# Nanobody changes against the protease Prp

The target was the ribosomal processing cysteine protease Prp from Bacillota.

Target sequence: MIDITVMDGDKGYKSLKCAGHADYDEYGKDVVCSAVSMLVINTVNGIEKLTDTVLKVTNSNSKDGMLEVVFPNETGKDATLLIDSMILGIKNVIKQYGDGFVSLKIV

Starting nanobody, numbered sequentially along the chain: QVQLVESGGGLVQAGGSLRLSCAASGIGFRYYSMAWYRQDPGKQRALVARITSDGSTDYDDSVKGRFTISRDNAKNTVHLQMNSLKPEDTAVYYCNADREVLDADYWGQGTQVTVSS

Structure prediction before any mutation:
């Protein structure tokens, strides 16, 4: 199970956490893990390189499938759009492969 | 915790005015579509006015020219200025916050507006 948690604030998102790995036998396991990893990593990189939103990586461990990012000043308009695009992509992965492999929670 | 708190309802004579306010917390307010709905006894809630995150507005035909929806993203508030009130405007009015990408749809507890002849 890959657990994705996005924390909402008063001005934008406060944090993004991605933890775990998909327990999908054989070939499908690699596809789900790869799709989710690319969505999350590309979004975090895009926020850092393409927006003025300040971010801090508070946990990163590729072996454990852990990435935790905080936005001390919350996300601005452009970074919020990038996270919304990531959420749309993750919802599409859940729709295609079922809700047993990926969990998305907005808190 | 997400909270939407309405204020400004009450009793007013026909032809008068009220200003409804809704204060939001626990949501990235500027990114939400905000709306006012009304509910008559035994009926479903009906849209009165909506304001999108980019400021575009939409009104029910019965209130166009009399009601104005506005938002203050710095204060996380949405307002409904209700002018030229009629007895037919009597209802419970609800604040709504909606954001499709999050499947988020939040409601206030409602405020009573009563317009007397």
């Amino acid at each position: 199970m890959i657990d994705i948690t996005v924390m909402d604030g008063d001005k934008g998102y406060k944090s993004l956490k991605c933890a775990g790995h998909a327990d999908y036998d054989e070939y499908g396991k690699d596809v789900v893990c790869s799709a989710v990893s690319m969505l999350v990593i590309n979004t975090v990189n895009g926020i850092e390189k393409l927006t003025d939103t300040v971010l801090k990586v508070t946990n990163s461990n590729s072996k454990d499938g852990m990435l935790e990012v905080v936005f001390p000043n919350e996300t601005g308009k452009d970074a919020t759009l990038l996270i919304d695009s990531m959420i749309l992509g993750i919802k599409n992965v859940i729709k295609q492969y079922g809700d047993g492999f990926v969990s998305l929670k907005i808190v | 915790q997400v909270q939407l708190v309405e204020s400004g309802g009450g009793l007013v004579q026909a032809g008068g005015s009220l200003r409804l306010s809704c204060a939001a917390s626990g949501i990235g307010f500027r990114y939400y579509s905000m709306a006012w709905y009304r509910q008559d006894p035994g009926k479903q809630r009906a849209l009165v006015a909506r304001i999108t995150s980019d400021g575009s507005t939409d009104y029910d035909d019965s209130v166009k020219g009399r009601f104005t929806i506005s938002r203050d993203n710095a204060k996380n508030t949405v307002h409904l200025q209700m002018n030229s009130l009629k007895p037919e405007d009597t209802a419970v009015y609800y604040c709504n916050a909606d954001r499709e990408v999050l499947d988020a749809d939040y409601w206030g507890q409602g405020t009573q507006v009563t317009v007397s002849s």

All structures were computed, and every outcome describes predicted binding rather than a measurement.

## Round 1: Phe29Tyr and Glu100Ser

Phe29Tyr in CDR1 and Glu100Ser in CDR3 scored below the starting nanobody, which remained the working design. Phe29 had formed a backbone hydrogen bond with target Asp10, while Glu100 only grazed target Lys91. The variant could not be placed reliably, and those modest contacts did not explain why.

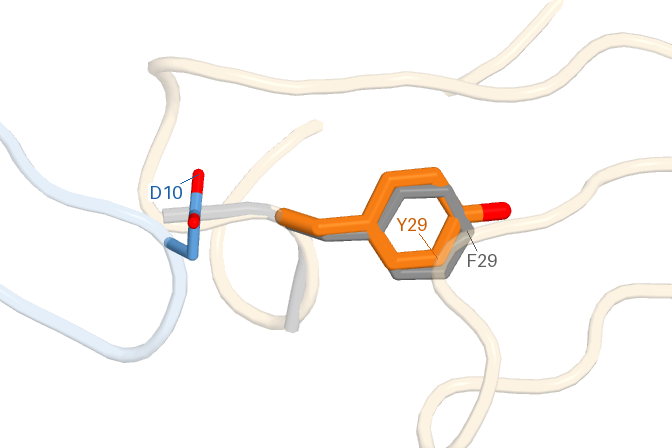
Phe29Tyr beside Asp10, with the old side chain gray, the new one orange and target residues blue. Here and below, any dashes link polar atoms that lie close in one sampled model; the description keeps to bonds found in a majority of the models.

## Round 2: Gly28Thr and Val101Lys

Gly28Thr in CDR1 with Val101Lys in CDR3 scored level with the working design and was not kept. Thr28 added hydrogen bonds to the target's Asp8, Gly9 and Gly12 and lay along its Asp10–Gly12 loop. Lys101 merely brushed target Leu88, giving up valine's contact with Asp84 and backbone bond to Lys91. Hydrogen bonds also appeared and vanished elsewhere, so gains and losses may have cancelled.

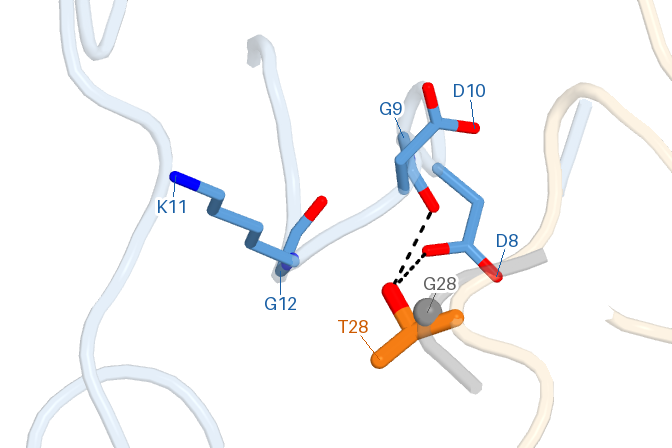
Gly28Thr with target residues Asp8 through Gly12.

## Round 3: Tyr32Ile, Val101Met and Leu102Phe

Together, Tyr32Ile, Val101Met and Leu102Phe scored far below the working design. Tyr32 had hydrogen-bonded to target Asp8, which isoleucine's side chain cannot do. Leu102 had rested against the target's hydrophobic Tyr13, Ile87 and Ile106. No dependable complex emerged, and larger side chains at 101 and 102 may have crowded that patch.

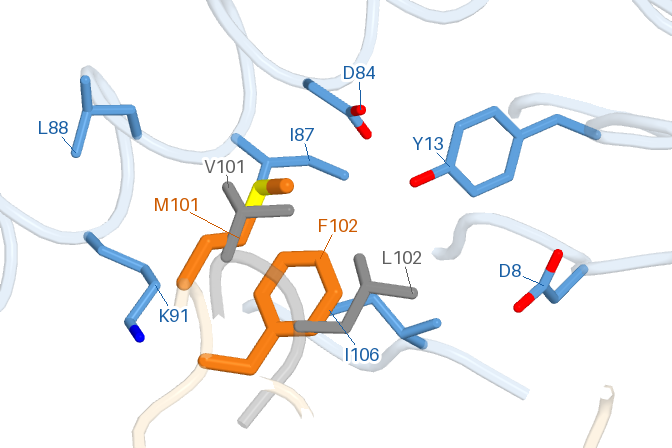
Leu102Phe and Val101Met near target Tyr13, Asp84, Ile87 and Ile106.

## Round 4: Gly26Pro, Tyr31Gln and Leu102Asp

Gly26Pro, Tyr31Gln and Leu102Asp scored well below the working design, leaving the binding position uncertain. Proline restricted a backbone that had bonded to target Asp10, and glutamine removed the ring lying against target Lys77 and Thr80. Aspartate brought charge to the hydrophobic patch. Any of these could have been costly.

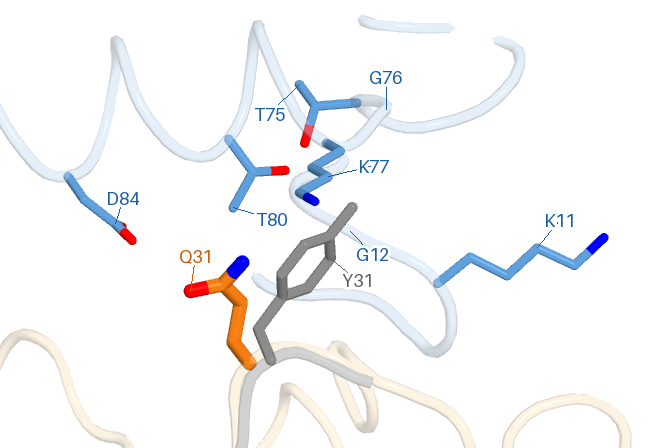
Tyr31Gln laid onto the earlier design's pose, near target Lys77 and Thr80.

## Round 5: Arg99Leu and Asp103Glu

The CDR3 pair Arg99Leu and Asp103Glu also scored far below the working design. Arg99 had made a salt bridge with target Asp84 and a hydrogen bond to Tyr13, both impossible for leucine's side chain. Glutamate kept the charge that had paired Asp103 with target Lys91, but lengthened its reach. Arginine's loss seemed the likelier problem, though the model was too uncertain to tell.

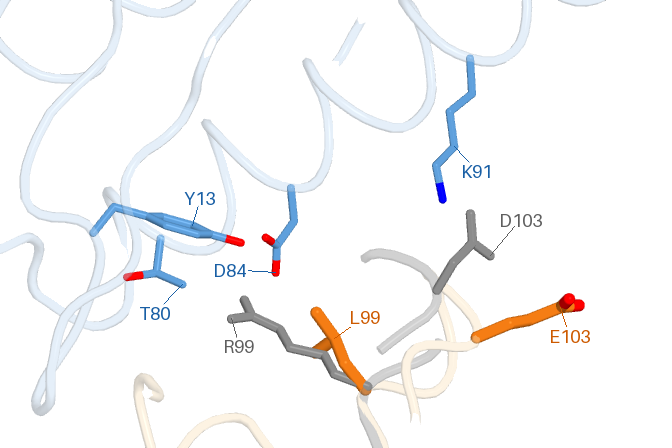
Arg99Leu and Asp103Glu laid onto the earlier design's pose, near target Tyr13, Asp84 and Lys91.

## Round 6: Arg30Gln, Val101Ile and Leu102Ile

Arg30Gln, Val101Ile and Leu102Ile scored above the working design and replaced it. Ile101 kept valine's contacts and also reached Ile87 and Leu88 on the target helix. Ile102 let go of Ile87 but stayed against Tyr13 and Ile106, while Gln30, like arginine, only skimmed target Lys11.

In CDR1, Tyr31 gained a hydrogen bond to target Thr80, and bonds to the target's Asp8, Gly9 and Lys77 disappeared. Wider hydrophobic coverage by CDR3 plausibly outweighed those losses.

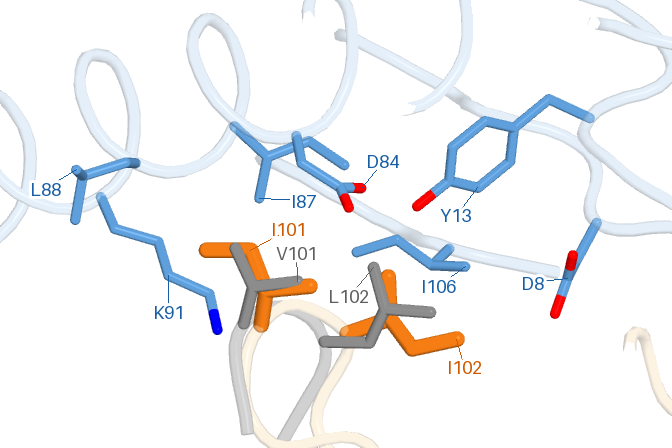
Leu102Ile and Val101Ile with target Tyr13, Ile87, Leu88 and Ile106.

## Round 7: Ile27Leu, Gly28Ala and Asp105Asn

Combining Ile27Leu, Gly28Ala and Asp105Asn gave a variant that scored above the working design and took its place. Ala28 rested against target Lys11, whereas glycine had made a backbone bond to Asp10. Leu27 stayed at the fringe of the same target loop, and binder position 105 had no lasting contact in either form. Alanine's methyl group may have helped, although it was not tested alone.

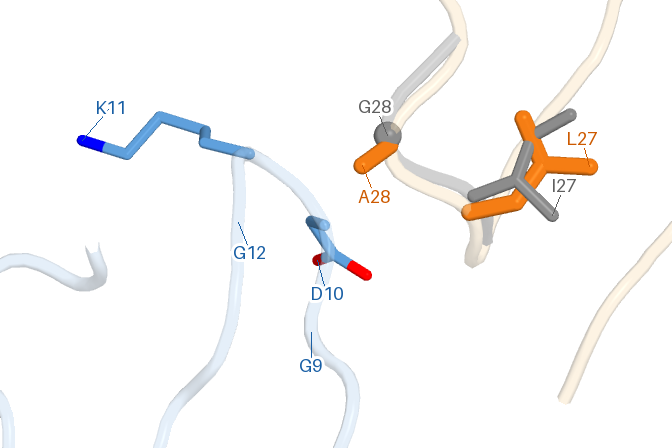
Gly28Ala and Ile27Leu beside the target loop from Gly9 to Gly12.

## Round 8: Arg99Lys and Asp103Phe

With Arg99Lys and Asp103Phe, the nanobody scored far below the working design and had no convincing placement. Lysine kept the positive charge but lacked arginine's broad guanidinium group, which could engage target Asp84 and Tyr13 together. Phenylalanine could not replace the salt bridge to target Lys91.

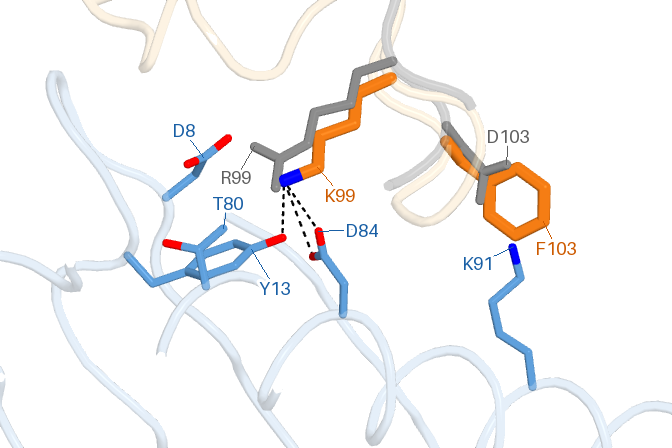
Arg99Lys and Asp103Phe near target Tyr13, Asp84 and Lys91.

## Round 9: Leu27Asp, Tyr31Phe and Ile102Val

Leu27Asp, Tyr31Phe and Ile102Val scored a long way below the working design. Aspartate put a negative charge near target Asp10, phenylalanine removed the hydroxyl bonded to target Thr80, and valine offered less surface to target Tyr13 and Ile106. Without a trustworthy complex, these effects could not be separated.

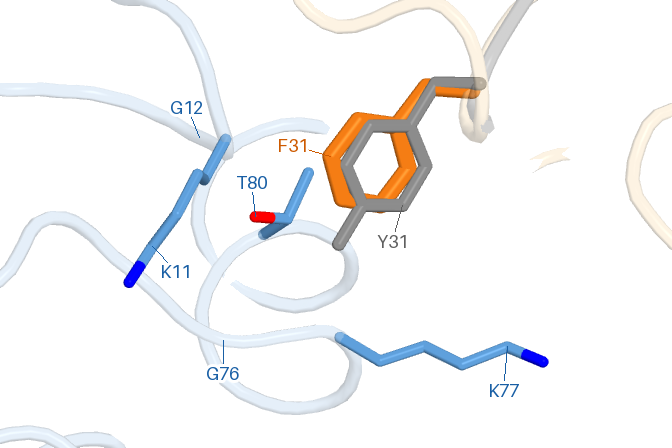
Tyr31Phe near target Lys77 and Thr80.

## Round 10: Ala28Gly, Phe29Tyr and Glu100Pro

The variant carrying Ala28Gly, Phe29Tyr and Glu100Pro scored below the working design. Gly28 made a backbone bond to target Gly9 but lost alanine's contact with Lys11. Tyr29 and Pro100 remained marginal to the interface. The result fitted a useful methyl group at 28, though Phe29Tyr had also been part of the decline in round 1.

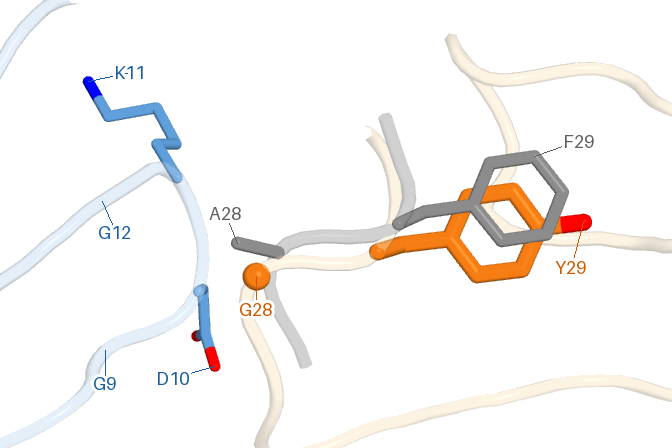
Ala28Gly and Phe29Tyr beside target Gly9, Asp10 and Lys11.

## Round 11: Tyr31His, Arg99Tyr and Ile102Leu

Tyr31His, Arg99Tyr and Ile102Leu scored far below the working design, with no reliable binding arrangement. Leucine had been accommodated at 102 in the starting nanobody, which pointed toward the other changes. Tyrosine could not form a salt bridge with target Asp84, and histidine offered target Lys77 and Thr80 a smaller, more polar ring.

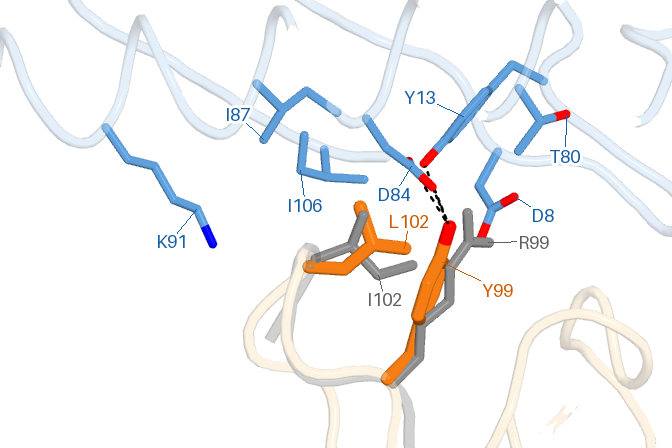
Ile102Leu and Arg99Tyr near target Tyr13, Asp84 and Ile106.

## Round 12: Tyr31Phe and Asp54Gln

Tyr31Phe with the CDR2 change Asp54Gln scored above the working design, and both were adopted. Phe31 stayed against target Lys77 and Thr80 without tyrosine's hydrogen bond, suggesting that the ring mattered more than the hydroxyl. Neither residue at binder position 54 contacted the target consistently, so the contacts did not explain the gain. In hindsight, round 9 probably suffered from Leu27Asp or Ile102Val.

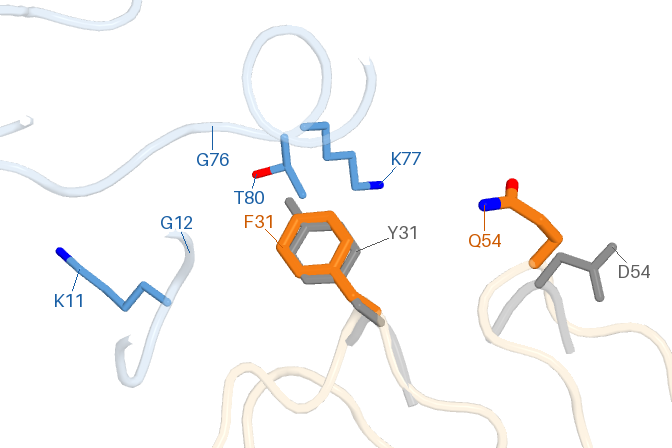
Tyr31Phe and Asp54Gln, with target residues including Lys77 and Thr80.

## Round 13: Leu27Ala, Ala28Ile and Phe31Asp

Three CDR1 changes, Leu27Ala, Ala28Ile and Phe31Asp, scored far below the working design. Ala28 had by now been modelled with a backbone bond to target Gly9 as well as its Lys11 contact, and isoleucine may have been too bulky there. Leu27Ala trimmed a peripheral side chain, while Phe31Asp replaced the ring with a small charged group. The variant's position was unresolved.

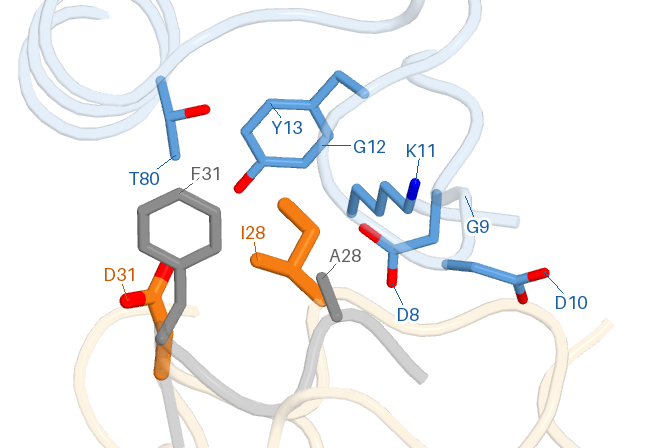
Ala28Ile and Phe31Asp near target Gly9, Lys11 and Thr80.

## Round 14: Phe31Arg and Ile101Asp

Phe31Arg paired with Ile101Asp scored well below the working design and yielded no credible complex. Both put charges where nonpolar side chains had met the target. Arg31 risked repelling target Lys77, while Asp101 risked repelling target Asp84 and was poorly suited to Ile87 and Leu88.

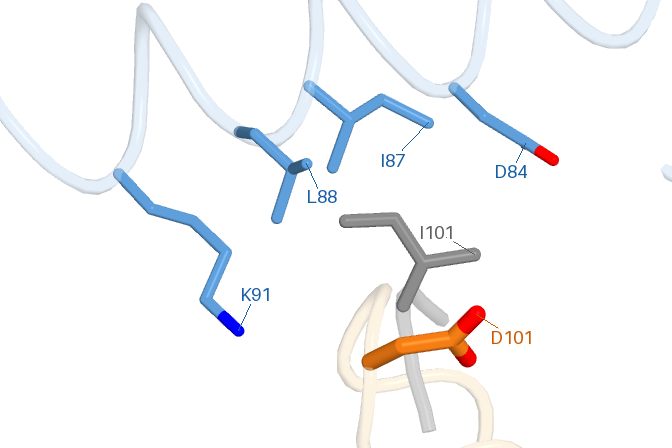
Ile101Asp with target Asp84, Ile87, Leu88 and Lys91.

## Round 15: Tyr32Phe and Arg99Pro

After Tyr32Phe and Arg99Pro, the nanobody scored far below the working design and could not be positioned with confidence. Tyr32 had retained only a glancing contact with target Asp8, so its hydroxyl seemed the smaller loss. Proline removed the side chain bonding to target Asp84 and Tyr13 and may have distorted CDR3.

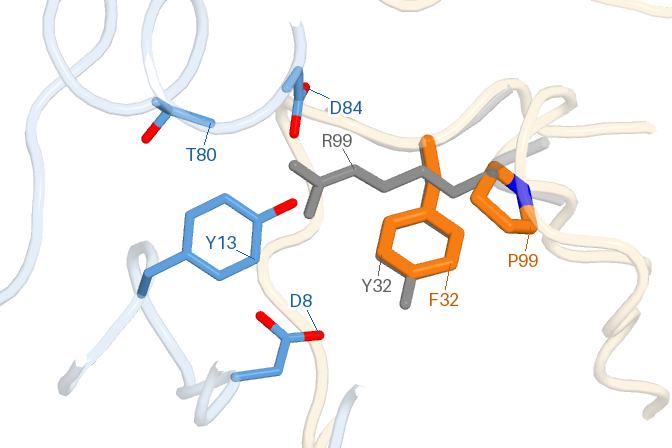
Arg99Pro and Tyr32Phe laid onto the earlier design's pose, near target Asp8, Tyr13 and Asp84.

## Round 16: Leu27Ile and Phe31Trp

Leu27Ile and Phe31Trp scored far below the working design. Yet Trp31 still lay against target Lys77 and Thr80 and added a hydrogen bond to the backbone of Lys11. Ile27 skimmed target Gly9 and Asp10 as leucine had. The contacts did not account for the drop, although the larger ring may have fitted awkwardly.

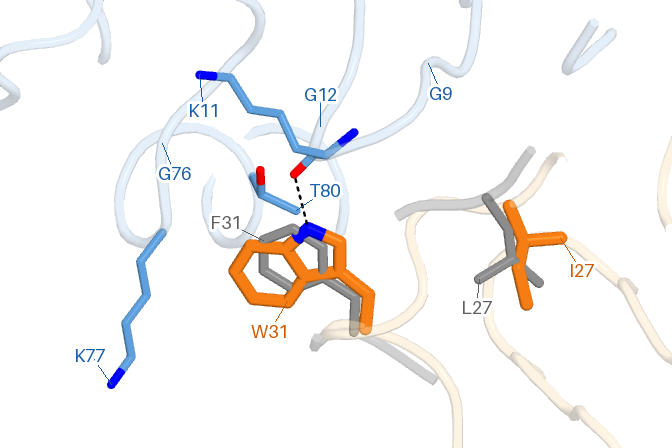
Phe31Trp and Leu27Ile near target Gly9, Lys11, Lys77 and Thr80.

## Round 17: Ala28Gln, Gln30Tyr and Ile102Glu

The combination of Ala28Gln, Gln30Tyr and Ile102Glu scored far below the working design, its placement uncertain. Both CDR1 changes added bulk, at Ala28 beside target Lys11 and at Gln30, which had come to rest against target Lys77. Glutamate, like aspartate in round 4, probably mismatched the nonpolar surfaces of target Tyr13 and Ile106.

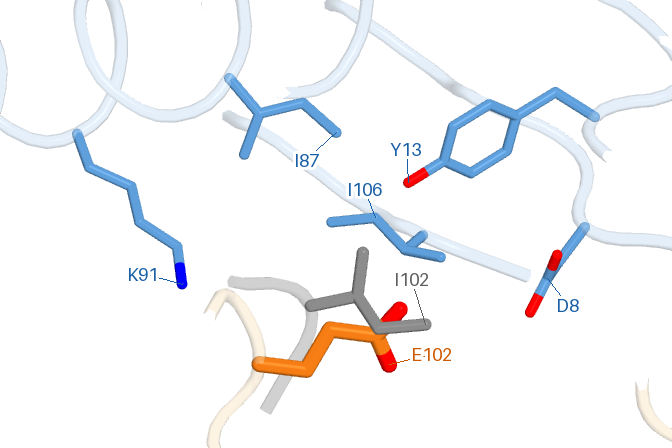
Ile102Glu laid onto the earlier design's pose, near target Tyr13, Ile87 and Ile106.

## Round 18: Gly26Ala, Phe31Ile and Arg99Gln

Gly26Ala, Phe31Ile and Arg99Gln scored well below the working design, without a dependable model of the complex. Gly26 had been only lightly in contact with target Asp10. Isoleucine lacked the flat ring that had met target Lys77 and Thr80, and glutamine could hydrogen-bond but had no charge to pair with target Asp84.

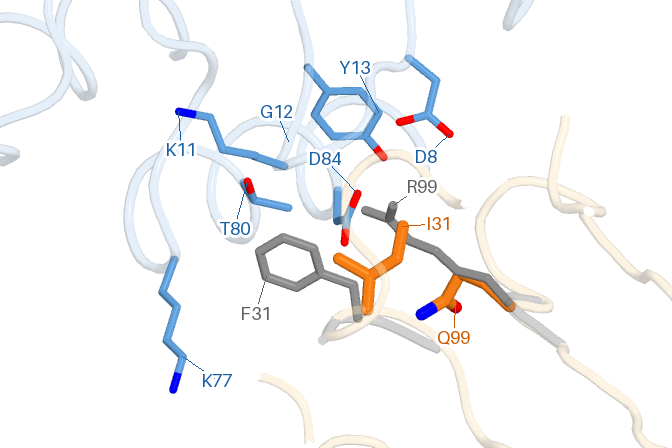
Phe31Ile and Arg99Gln laid onto the earlier design's pose, near target Tyr13, Lys77, Thr80 and Asp84.

## The resulting design

The best design came from round 12 and scored far above the start, with a moderately confident predicted interface. It carried Ile27Leu, Gly28Ala, Arg30Gln, Tyr31Phe, Asp54Gln, Val101Ile, Leu102Ile and Asp105Asn.

Its sequence: QVQLVESGGGLVQAGGSLRLSCAASGLAFQFYSMAWYRQDPGKQRALVARITSQGSTDYDDSVKGRFTISRDNAKNTVHLQMNSLKPEDTAVYYCNADREIIDANYWGQGTQVTVSS

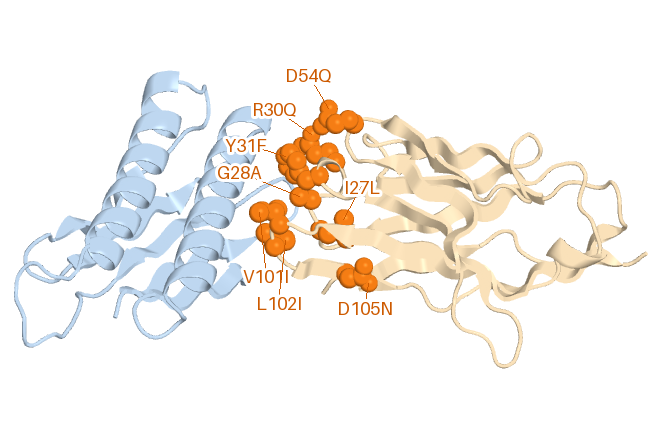
The whole final complex, with the target pale blue, the binder pale orange and side chains that differ from the start as orange spheres.

## What Prp wanted from a binder

In CDR3, the predictions favored Arg99 to engage target Asp84 and Tyr13, and Asp103 to pair with target Lys91. Between them, they favored medium-sized hydrophobic side chains, with Ile101 against the target's Asp84, Ile87 and Leu88, and Ile102 against its Tyr13 and Ile106. In CDR1, they favored a small Ala28 beside the target's Gly9–Lys11 loop, Gln30 against target Lys77, and a phenyl ring at 31 over target Lys77 and Thr80.

Because changes always came in groups, each preference remained an inference. The predictions argued against replacing Arg99, putting acidic residues at 101 or 102, or exchanging the ring at 31 for tryptophan, histidine or a nonaromatic side chain. They also gave little reason to chase extra hydrogen bonds from CDR1.